The target is the Post-SET domain-containing protein from Bacillus, possibly only one domain of the full protein. SET domains are best known from enzymes that methylate lysine. The binder is a minibinder of 73 residues. Structures and outcomes here are all computed, not measured: they are what a structure prediction model expects, and real binding may differ.

Target sequence: MKPMNTNLKARFYPEKVPIFNNEPSTEKFEIVINDVFNKGVISKKEFTKGDLLFKFAGNIQYHQTLYTLQLKTGVYIEDPYFMGRVLHSCEPNSFVNMETQEFYALQDINIGDYVTIDYLKTEDMLFQSFQCACGSIDCKGYITGRNTKKTML

Starting design: QSALSRRISSRAGAEIDLRIIQRPPRRDDSGLTAYGFSFERNGHEQSFWVWTPDDEELAIERAIEIIAVLVSN

A model of the two together, with the target as the first chain:
């Protein structure tokens, strides 16, 4: 009988976090360290448009941190170990279904590509606004959240 | 690993039967214990955890409340 996911060295989540189905594996992804902090997820595998990349889990809470995504108004899921490190692009290669907690490829993803999503598809307001450097033609520049444009001058 | 069955009321007044799967907890140096939960709705499994100070009953109560919020609307 095969034990359920016994390769603890292939996890991003610490041992204290219970194992769950389709969690990300260090065989498929890598977290990038930069000069300021650990940030960014790079693919170590090729994916085709429409592929499931990974499922994630986290602590469900009612406040934001740098590592949360919004499940619904006022409700957030925090994953500082993997999901919360995925970068924003205004022209992303991936999207997230927050009802199923799944990331999918929007286009083919090559080895070495950053995995990116559009934070404005999930977040009413970001925990911390930032100047986007994604380089896309239609880059939104300063990223604050989807609702701040509705209420500001 | 244990399984709980709960009937959860939606905000629209419908009652939903859910199976909640809890994994055994592990304690860390912060004094908080991670209590992991999984449940299924509409054929999809969702997983999350709750941190409490070594209080399993409170973690279960919070998980049930969270699931009720998630399945409402």
């Amino acid at each position: 009988m095969k034990p359920m996911n016994t390769n603890l060295k292939a996890r991003f989540y610490p041992e204290k976090v219970p194992i769950f189905n389709n969690e990300p594996s260090t065989e498929k992804f890598e977290i990038v360290i930069n000069d300021v902090f650990n940030k960014g997820v790079i693919s170590k595998k090729e994916f085709t448009k429409g592929d499931l990349l990974f499922k994630f889990a986290g602590n469900i809470q009612y406040h934001q941190t740098l590592y949360t995504l919004q499940l619904k108004t006022g409700v957030y899921i925090e994953d500082p170990y993997f999901m919360g490190r995925v970068l924003h692009s205004c022209e992303p290669n991936s999207f997230v279904n927050m009802e199923t907690q799944e990331f999918y490829a929007l286009q083919d993803i090559n080895i070495g590509d950053y995995v990116t999503i559009d934070y404005l598809k999930t977040e009413d307001m970001l925990f911390q606004s930032f100047q986007c450097a994604c380089g896309s033609i239609d880059c939104k520049g300063y990223i604050t959240g989807r609702n701040t444009k509705k209420t500001m001058l | 690993q244990s399984a709980l069955s709960r009937r959860i009321s939606s905000r629209a007044g419908a009652e939903i039967d859910l199976r909640i799967i809890q994994r055994p907890p592990r304690r860390d140096d912060s004094g908080l214990t991670a209590y992991g939960f999984s449940f299924e709705r509409n054929g999809h499994e969702q997983s999350f955890w709750v941190w409490t100070p070594d209080d399993e009953e409170l973690a279960i109560e919070r998980a049930i409340e969270i699931i009720a919020v998630l399945v409402s609307n």

In the starting design, the binder's third strand runs through the middle of the predicted interface. Its Trp49 sits among the target's Tyr13, Val17, Ala57, Gly58, Asn59 and Tyr81, and pairs backbone to backbone with Gly58. Trp51 lies against the target's Lys16 and Asn59, Phe48 against Ile60, and Ser47 against Phe20. Glu45 hydrogen-bonds to the target's Asn21. A loop before the second strand brings charge: Arg26 forms a salt bridge with the target's Glu15, Asp28 forms one with Lys16, and Arg23 rests on Pro18 while hydrogen-bonding to the backbone of Ile19. On the second helix, Ile66 meets the target's Ile60 and Leu70 meets Leu71. Each design below is compared with the running best, which at first is this one.

The first substitution is Gly36Ala, on the binder's second strand. Gly36 comes only marginally close to the target's Pro18. With alanine the design is less likely to bind, by the model, and the running best stays. Ala36 does rest against Pro18, but Arg23 loses its hydrogen bond to the backbone of the target's Ile19. The small nonpolar contact probably adds too little to matter; the contacts don't settle why the design falls back.

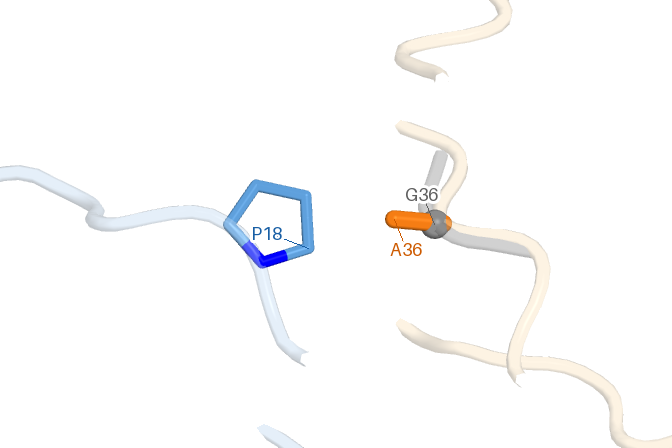
Close-up of Gly36Ala, with the old side chain in gray, the new one in orange and the target's Pro18 in blue. Here and below, any dashes link polar atoms that lie close in one sampled model; the text goes by what most predictions agree on, which may be fewer bonds.

Next comes Trp51Lys on the third strand, where the tryptophan covers the target's Lys16 and Asn59. The substitution is computed to be strongly unfavorable and is not kept. The model no longer places the complex with confidence, so no new contacts can be read. A likely reason is charge: a lysine here brings a second positive group toward the target's Lys16 and gives up a broad aromatic surface.

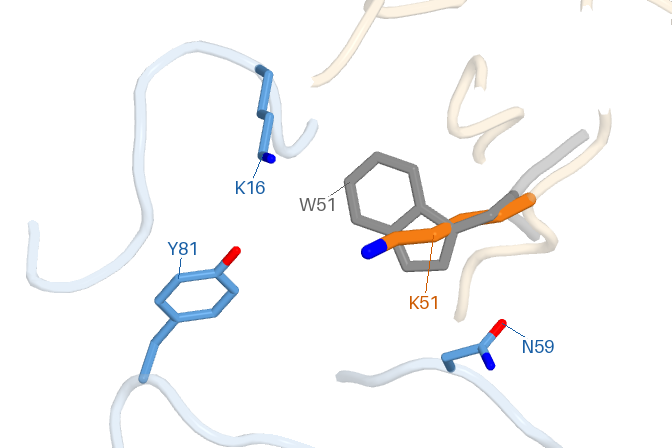
Close-up of Trp51Lys with the target's Lys16, Asn59 and Tyr81.

Ile66Leu changes the second helix, where Ile66 lies against the target's Ile60. The predicted effect is negative, and the design is set aside. Leu66 still touches Ile60, and the binder's Val69 picks up Tyr62, while Arg23 loses its hydrogen bond to the backbone of Ile19. Since both side chains are nonpolar and equal in size, the difference is presumably one of shape.

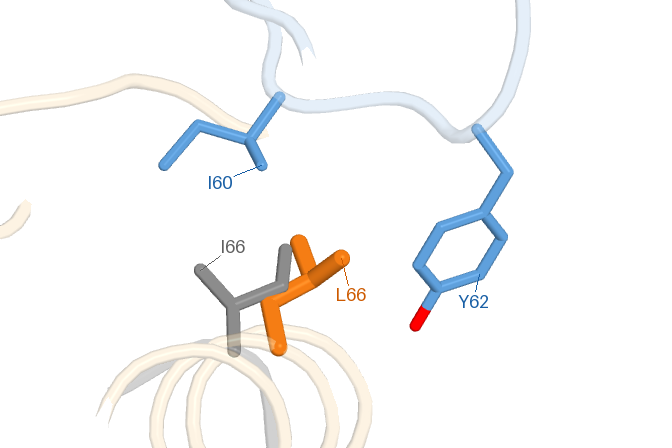
Close-up of Ile66Leu with the target's Ile60 and Tyr62.

Leu18Ala falls in a binder loop, at a residue with no steady contact to the target. This design is more likely to bind, by the model, and becomes the running best. Ala18 doesn't touch the target either. Around it, Gln22 now rests on Pro18 and Gln46 on Glu99, while Arg23 gives up both Pro18 and its hydrogen bond to Ile19. The contacts are mixed and don't explain the gain; a smaller side chain may simply suit this loop.

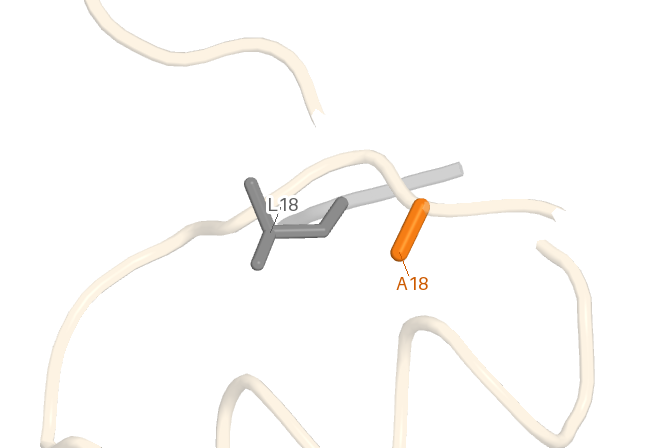
Close-up of Leu18Ala, with the old binder laid onto the new pose and no target residue close enough to be drawn.

Trp51Lys is now tried in the new background, where Trp51 still covers the target's Lys16 and Asn59. Again the predicted effect is strongly negative, and the running best is unchanged. As before, the model finds no placement it trusts. The same inference holds: positive charge near Lys16 is a poor exchange for an aromatic ring.

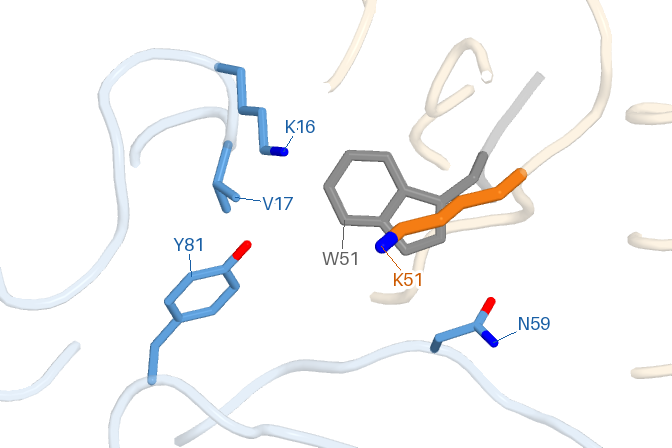
Close-up of Trp51Lys in the new background, with the target's Lys16, Val17, Asn59 and Tyr81.

Thr33Val is on the second strand, at a position without steady target contact. The substitution is computed to be favorable and is carried forward. Val33 makes no steady contact with the target, and nothing else at the interface changes. The benefit may therefore lie within the binder, where a nonpolar side chain could fit better than a hydroxyl, though the contacts can't show this.

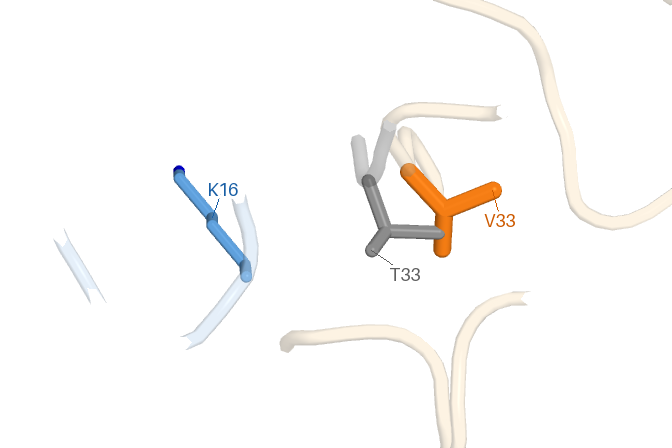
Close-up of Thr33Val with the target's Lys16.

Gln1Met alters the first residue of the chain, which has no steady contact with the target. By the model, this design is far less likely to bind, and it is dropped. Met1 has no steady contact either, and no other contact changes, so the interface offers no reason for so large a drop.

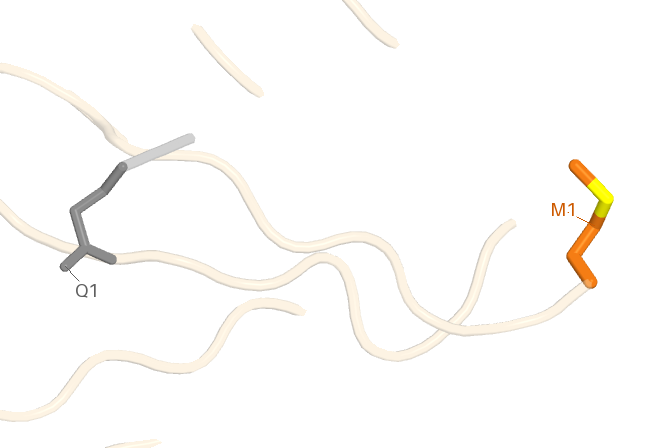
Close-up of Gln1Met, with the old binder laid onto the new pose and no target residue close enough to be drawn.

Trp51Lys appears once more, now with Trp51 touching the target's Val17 as well as Lys16 and Asn59. It is computed to be highly unfavorable, and the running best stands. This time the complex can be read, in a shifted pose. Lys51 keeps only Asn59, touching it and hydrogen-bonding to it through its own backbone. Trp49 pairs with the backbone of Ile60 but loses Tyr81, Asp28 loses its salt bridge with Lys16, and Gln46 leaves Glu99. Losing the ring's contact with Lys16 and Val17 fits the result, as does repulsion between the two lysines.

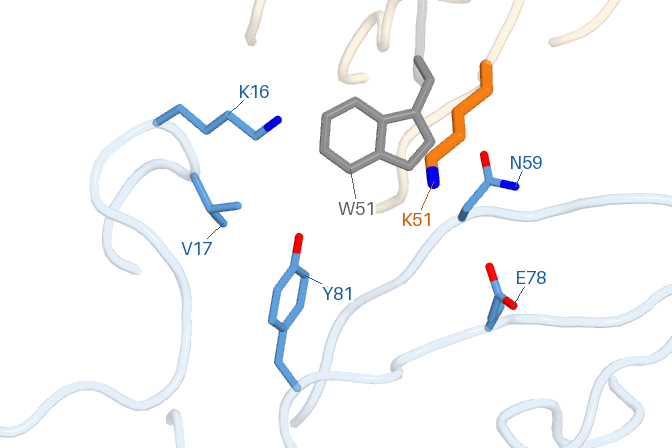
Close-up of Trp51Lys in the later background, with the target's Lys16, Val17, Asn59, Glu78 and Tyr81.

Two substitutions come together in Ile8Leu/Arg41His, one on the first helix and one on the second strand. Neither old residue has steady contact with the target. The predicted effect is positive, and the pair enters the running best. Leu8 and His41 don't touch the target, but Arg26 now reaches Pro18 and Ile19, and His44 hydrogen-bonds to Glu99. These gains fit the better outcome, but nothing here tells which substitution brings them.

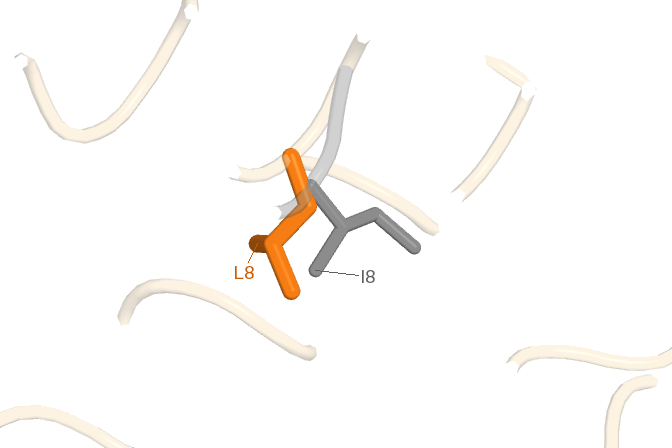
Close-up of Ile8Leu, with no target residue close enough to be drawn.

Leu32Glu is on the second strand, where Leu32 only grazes the target's Lys16. The predicted effect is neutral, and the running best is kept. Glu32 also stays at the margin of Lys16. Opposite charges should attract, but without a steady contact that attraction probably counts for little.

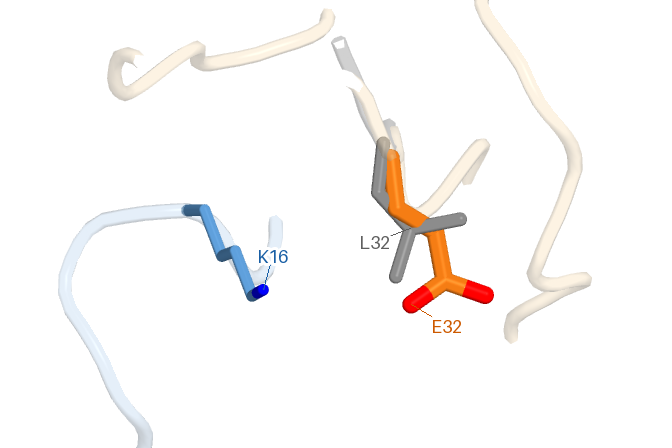
Close-up of Leu32Glu with the target's Lys16.

Pro24Val changes the binder's charged loop, where Pro24 comes just within reach of the target's Pro18. The design is much less likely to bind, by the model, and is not kept. Val24 has no steady target contact. Gln22 and Trp49 now rest on Pro18, but Arg23 leaves Phe20, and Arg26 moves off Arg11 and loses its hydrogen bond to the backbone of Glu15. Proline is stiffer than valine, so the loop may no longer be held in a shape that presents its arginines.

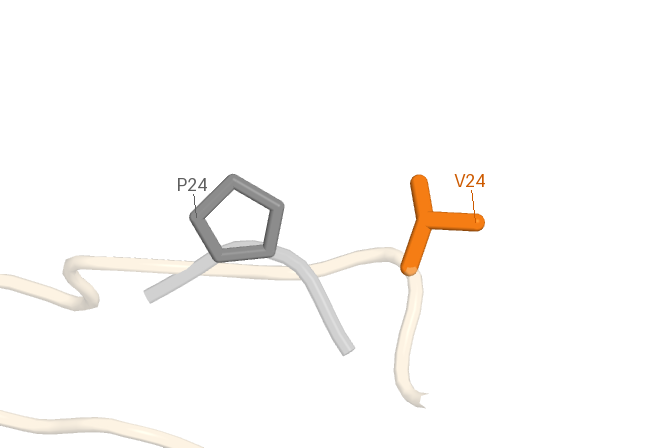
Close-up of Pro24Val, with the old binder laid onto the new pose and no target residue close enough to be drawn.

Ala18Ile revisits the loop position where alanine replaced leucine; Ala18 has no steady contact with the target. The substitution is computed to be unfavorable, and alanine stays. Ile18 doesn't reach the target. Leu70 gains Lys72 and Val75, and Gln22 gains Pro18, but Arg23 and Arg26 lose the same contacts as with Val24. Together with the earlier leucine, this suggests that a bulky nonpolar side chain suits position 18 poorly.

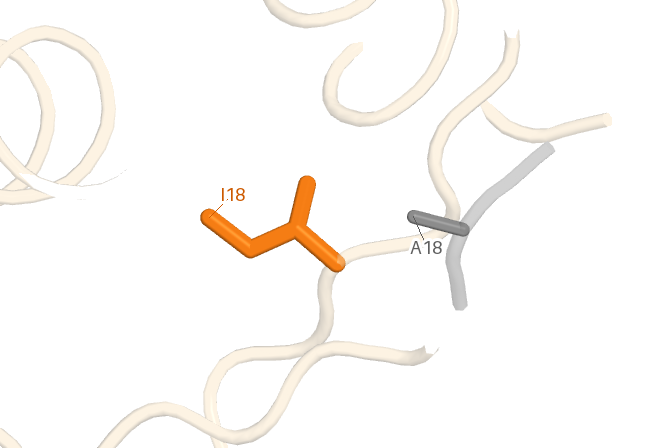
Close-up of Ala18Ile, with the old binder laid onto the new pose and no target residue close enough to be drawn.

Glu45Arg reverses a charge on the third strand, where Glu45 now forms a salt bridge with the target's Lys55. The predicted effect is negative, and the glutamate remains. Arg45 stays on the fringe of Lys55, Glu99 and Thr100, and Arg26 again loses its hydrogen bond to Glu15. Like charges repel, so an arginine facing Lys55 is the probable cause.

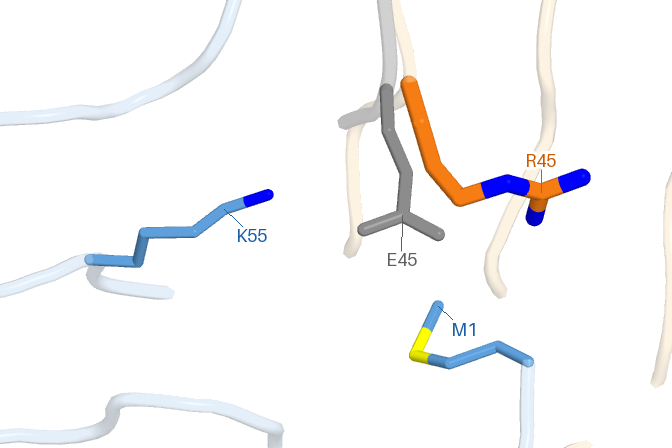
Close-up of Glu45Arg with the target's Met1 and Lys55.

Leu32Tyr puts an aromatic residue where leucine skirts the target's Lys16. This design is far less likely to bind, by the model, and goes no further. Tyr32 gets no closer to a steady contact. Gln22 gains Pro18 and a hydrogen bond to the backbone of Ile19, while Arg23 loses Phe20 and Arg26 loses Glu15. The larger ring may crowd this strand.

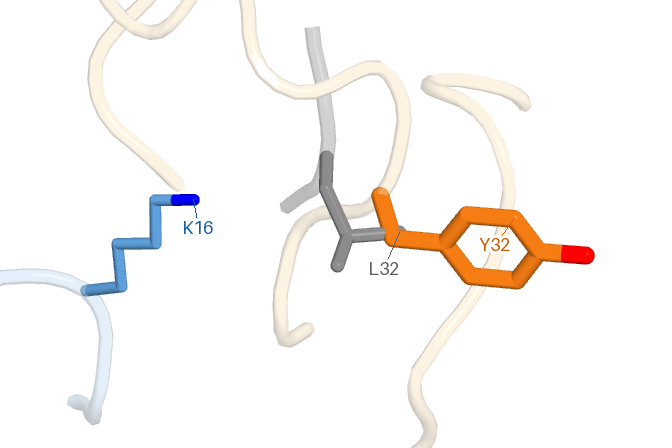
Close-up of Leu32Tyr with the target's Lys16.

Leu32Phe/Glu65Lys joins the same strand position to one on the second helix, where Glu65 lies at the edge of the target's Tyr62. The pair is computed to be strongly unfavorable, and the running best holds. Phe32 remains marginal to Lys16, and Lys65 has no steady contact. A bulky ring at position 32 is again a plausible cause, but the lysine may share in it.

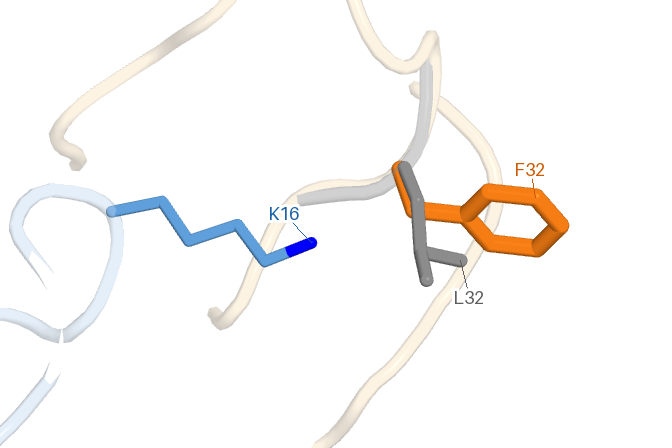
Close-up of Leu32Phe with the target's Lys16.

Phe48Tyr/Leu70Gly changes two nonpolar contacts at once: Phe48 lies on the target's Ile60, and Leu70 on Leu71. The predicted effect is strongly negative, and neither substitution is kept. The model gives no trustworthy placement. Glycine has no side chain to cover Leu71, and tyrosine adds a polar hydroxyl near Ile60; either could matter, and the pair can't be separated.

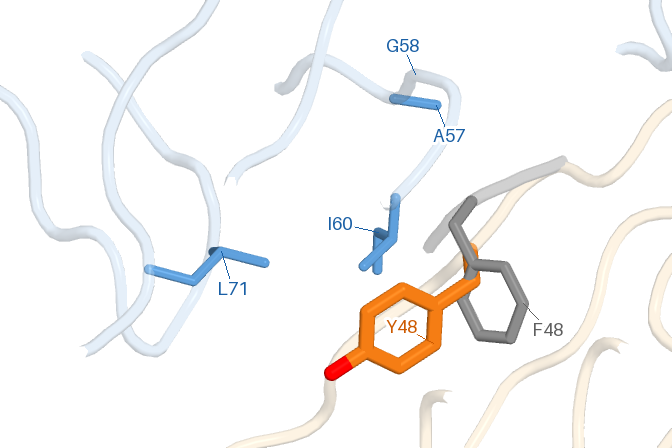
Close-up of Phe48Tyr, with the variant laid onto the earlier design's pose and the target's Ala57, Gly58, Ile60 and Leu71 drawn.

Arg26Ile replaces the loop arginine that hydrogen-bonds to the backbone of the target's Glu15 and touches Lys16, Pro18 and Ile19, despite lying near the like-charged Arg11. By the model, the design is much less likely to bind, and arginine stays. No confident arrangement of the complex remains. Isoleucine's side chain can't form hydrogen bonds, which probably leaves this polar stretch unanswered.

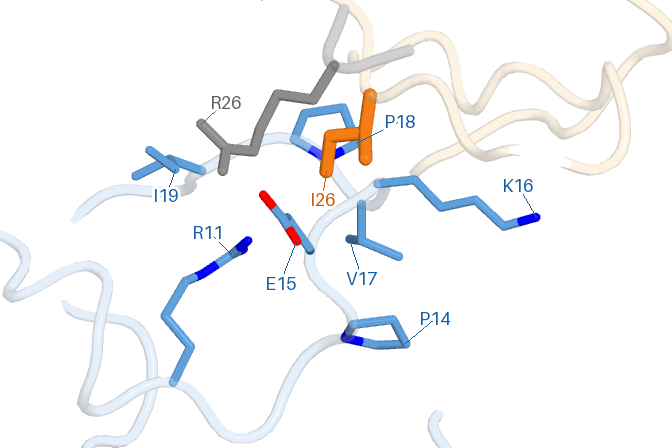
Close-up of Arg26Ile, with the variant laid onto the earlier design's pose and the target's Arg11, Pro14, Glu15, Lys16, Val17, Pro18 and Ile19 drawn.

The overall best is thus the design that carries Leu18Ala, Thr33Val and Ile8Leu/Arg41His. It is computed to be far more favorable than the starting design, and its interface is predicted with confidence.

Final design: QSALSRRLSSRAGAEIDARIIQRPPRRDDSGLVAYGFSFEHNGHEQSFWVWTPDDEELAIERAIEIIAVLVSN

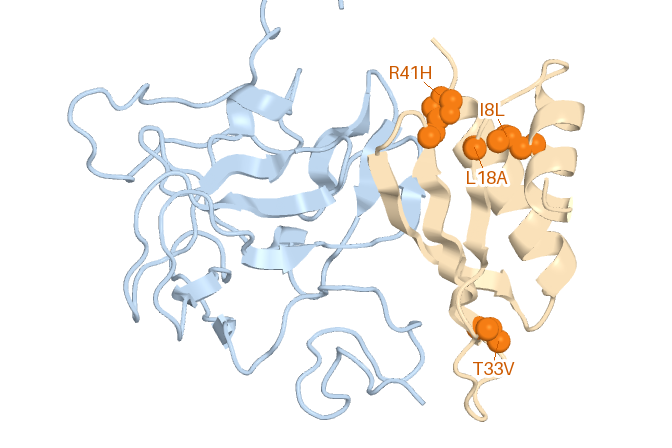
The whole final complex, with the target in pale blue, the binder in pale orange and the side chains that differ from the start as orange spheres.

What this target wants, as far as the predictions favor anything, is a third strand with aromatic residues facing it. Trp51 should stay a broad ring over the target's Lys16, Val17 and Asn59; lysine fails there in every background tried. Trp49 has the most contacts, though no substitution tests it. Position 45 favors an acid facing Lys55, not a positive charge. In the loop, position 26 calls for a side chain that can hydrogen-bond to the backbone of Glu15, as arginine does, and proline is preferred to valine at position 24. On the second helix, isoleucine is favored over leucine against Ile60. Nonpolar side chains at 48 and 70 look worth keeping, but they were only changed together.

Positions away from the contacts count too. The predictions favor a small residue at 18, valine over threonine at 33, glycine over alanine at 36 and glutamine over methionine at 1. Position 32 accepts leucine or glutamate, while aromatic rings there are best avoided, with some doubt about phenylalanine, which was tried only alongside another substitution.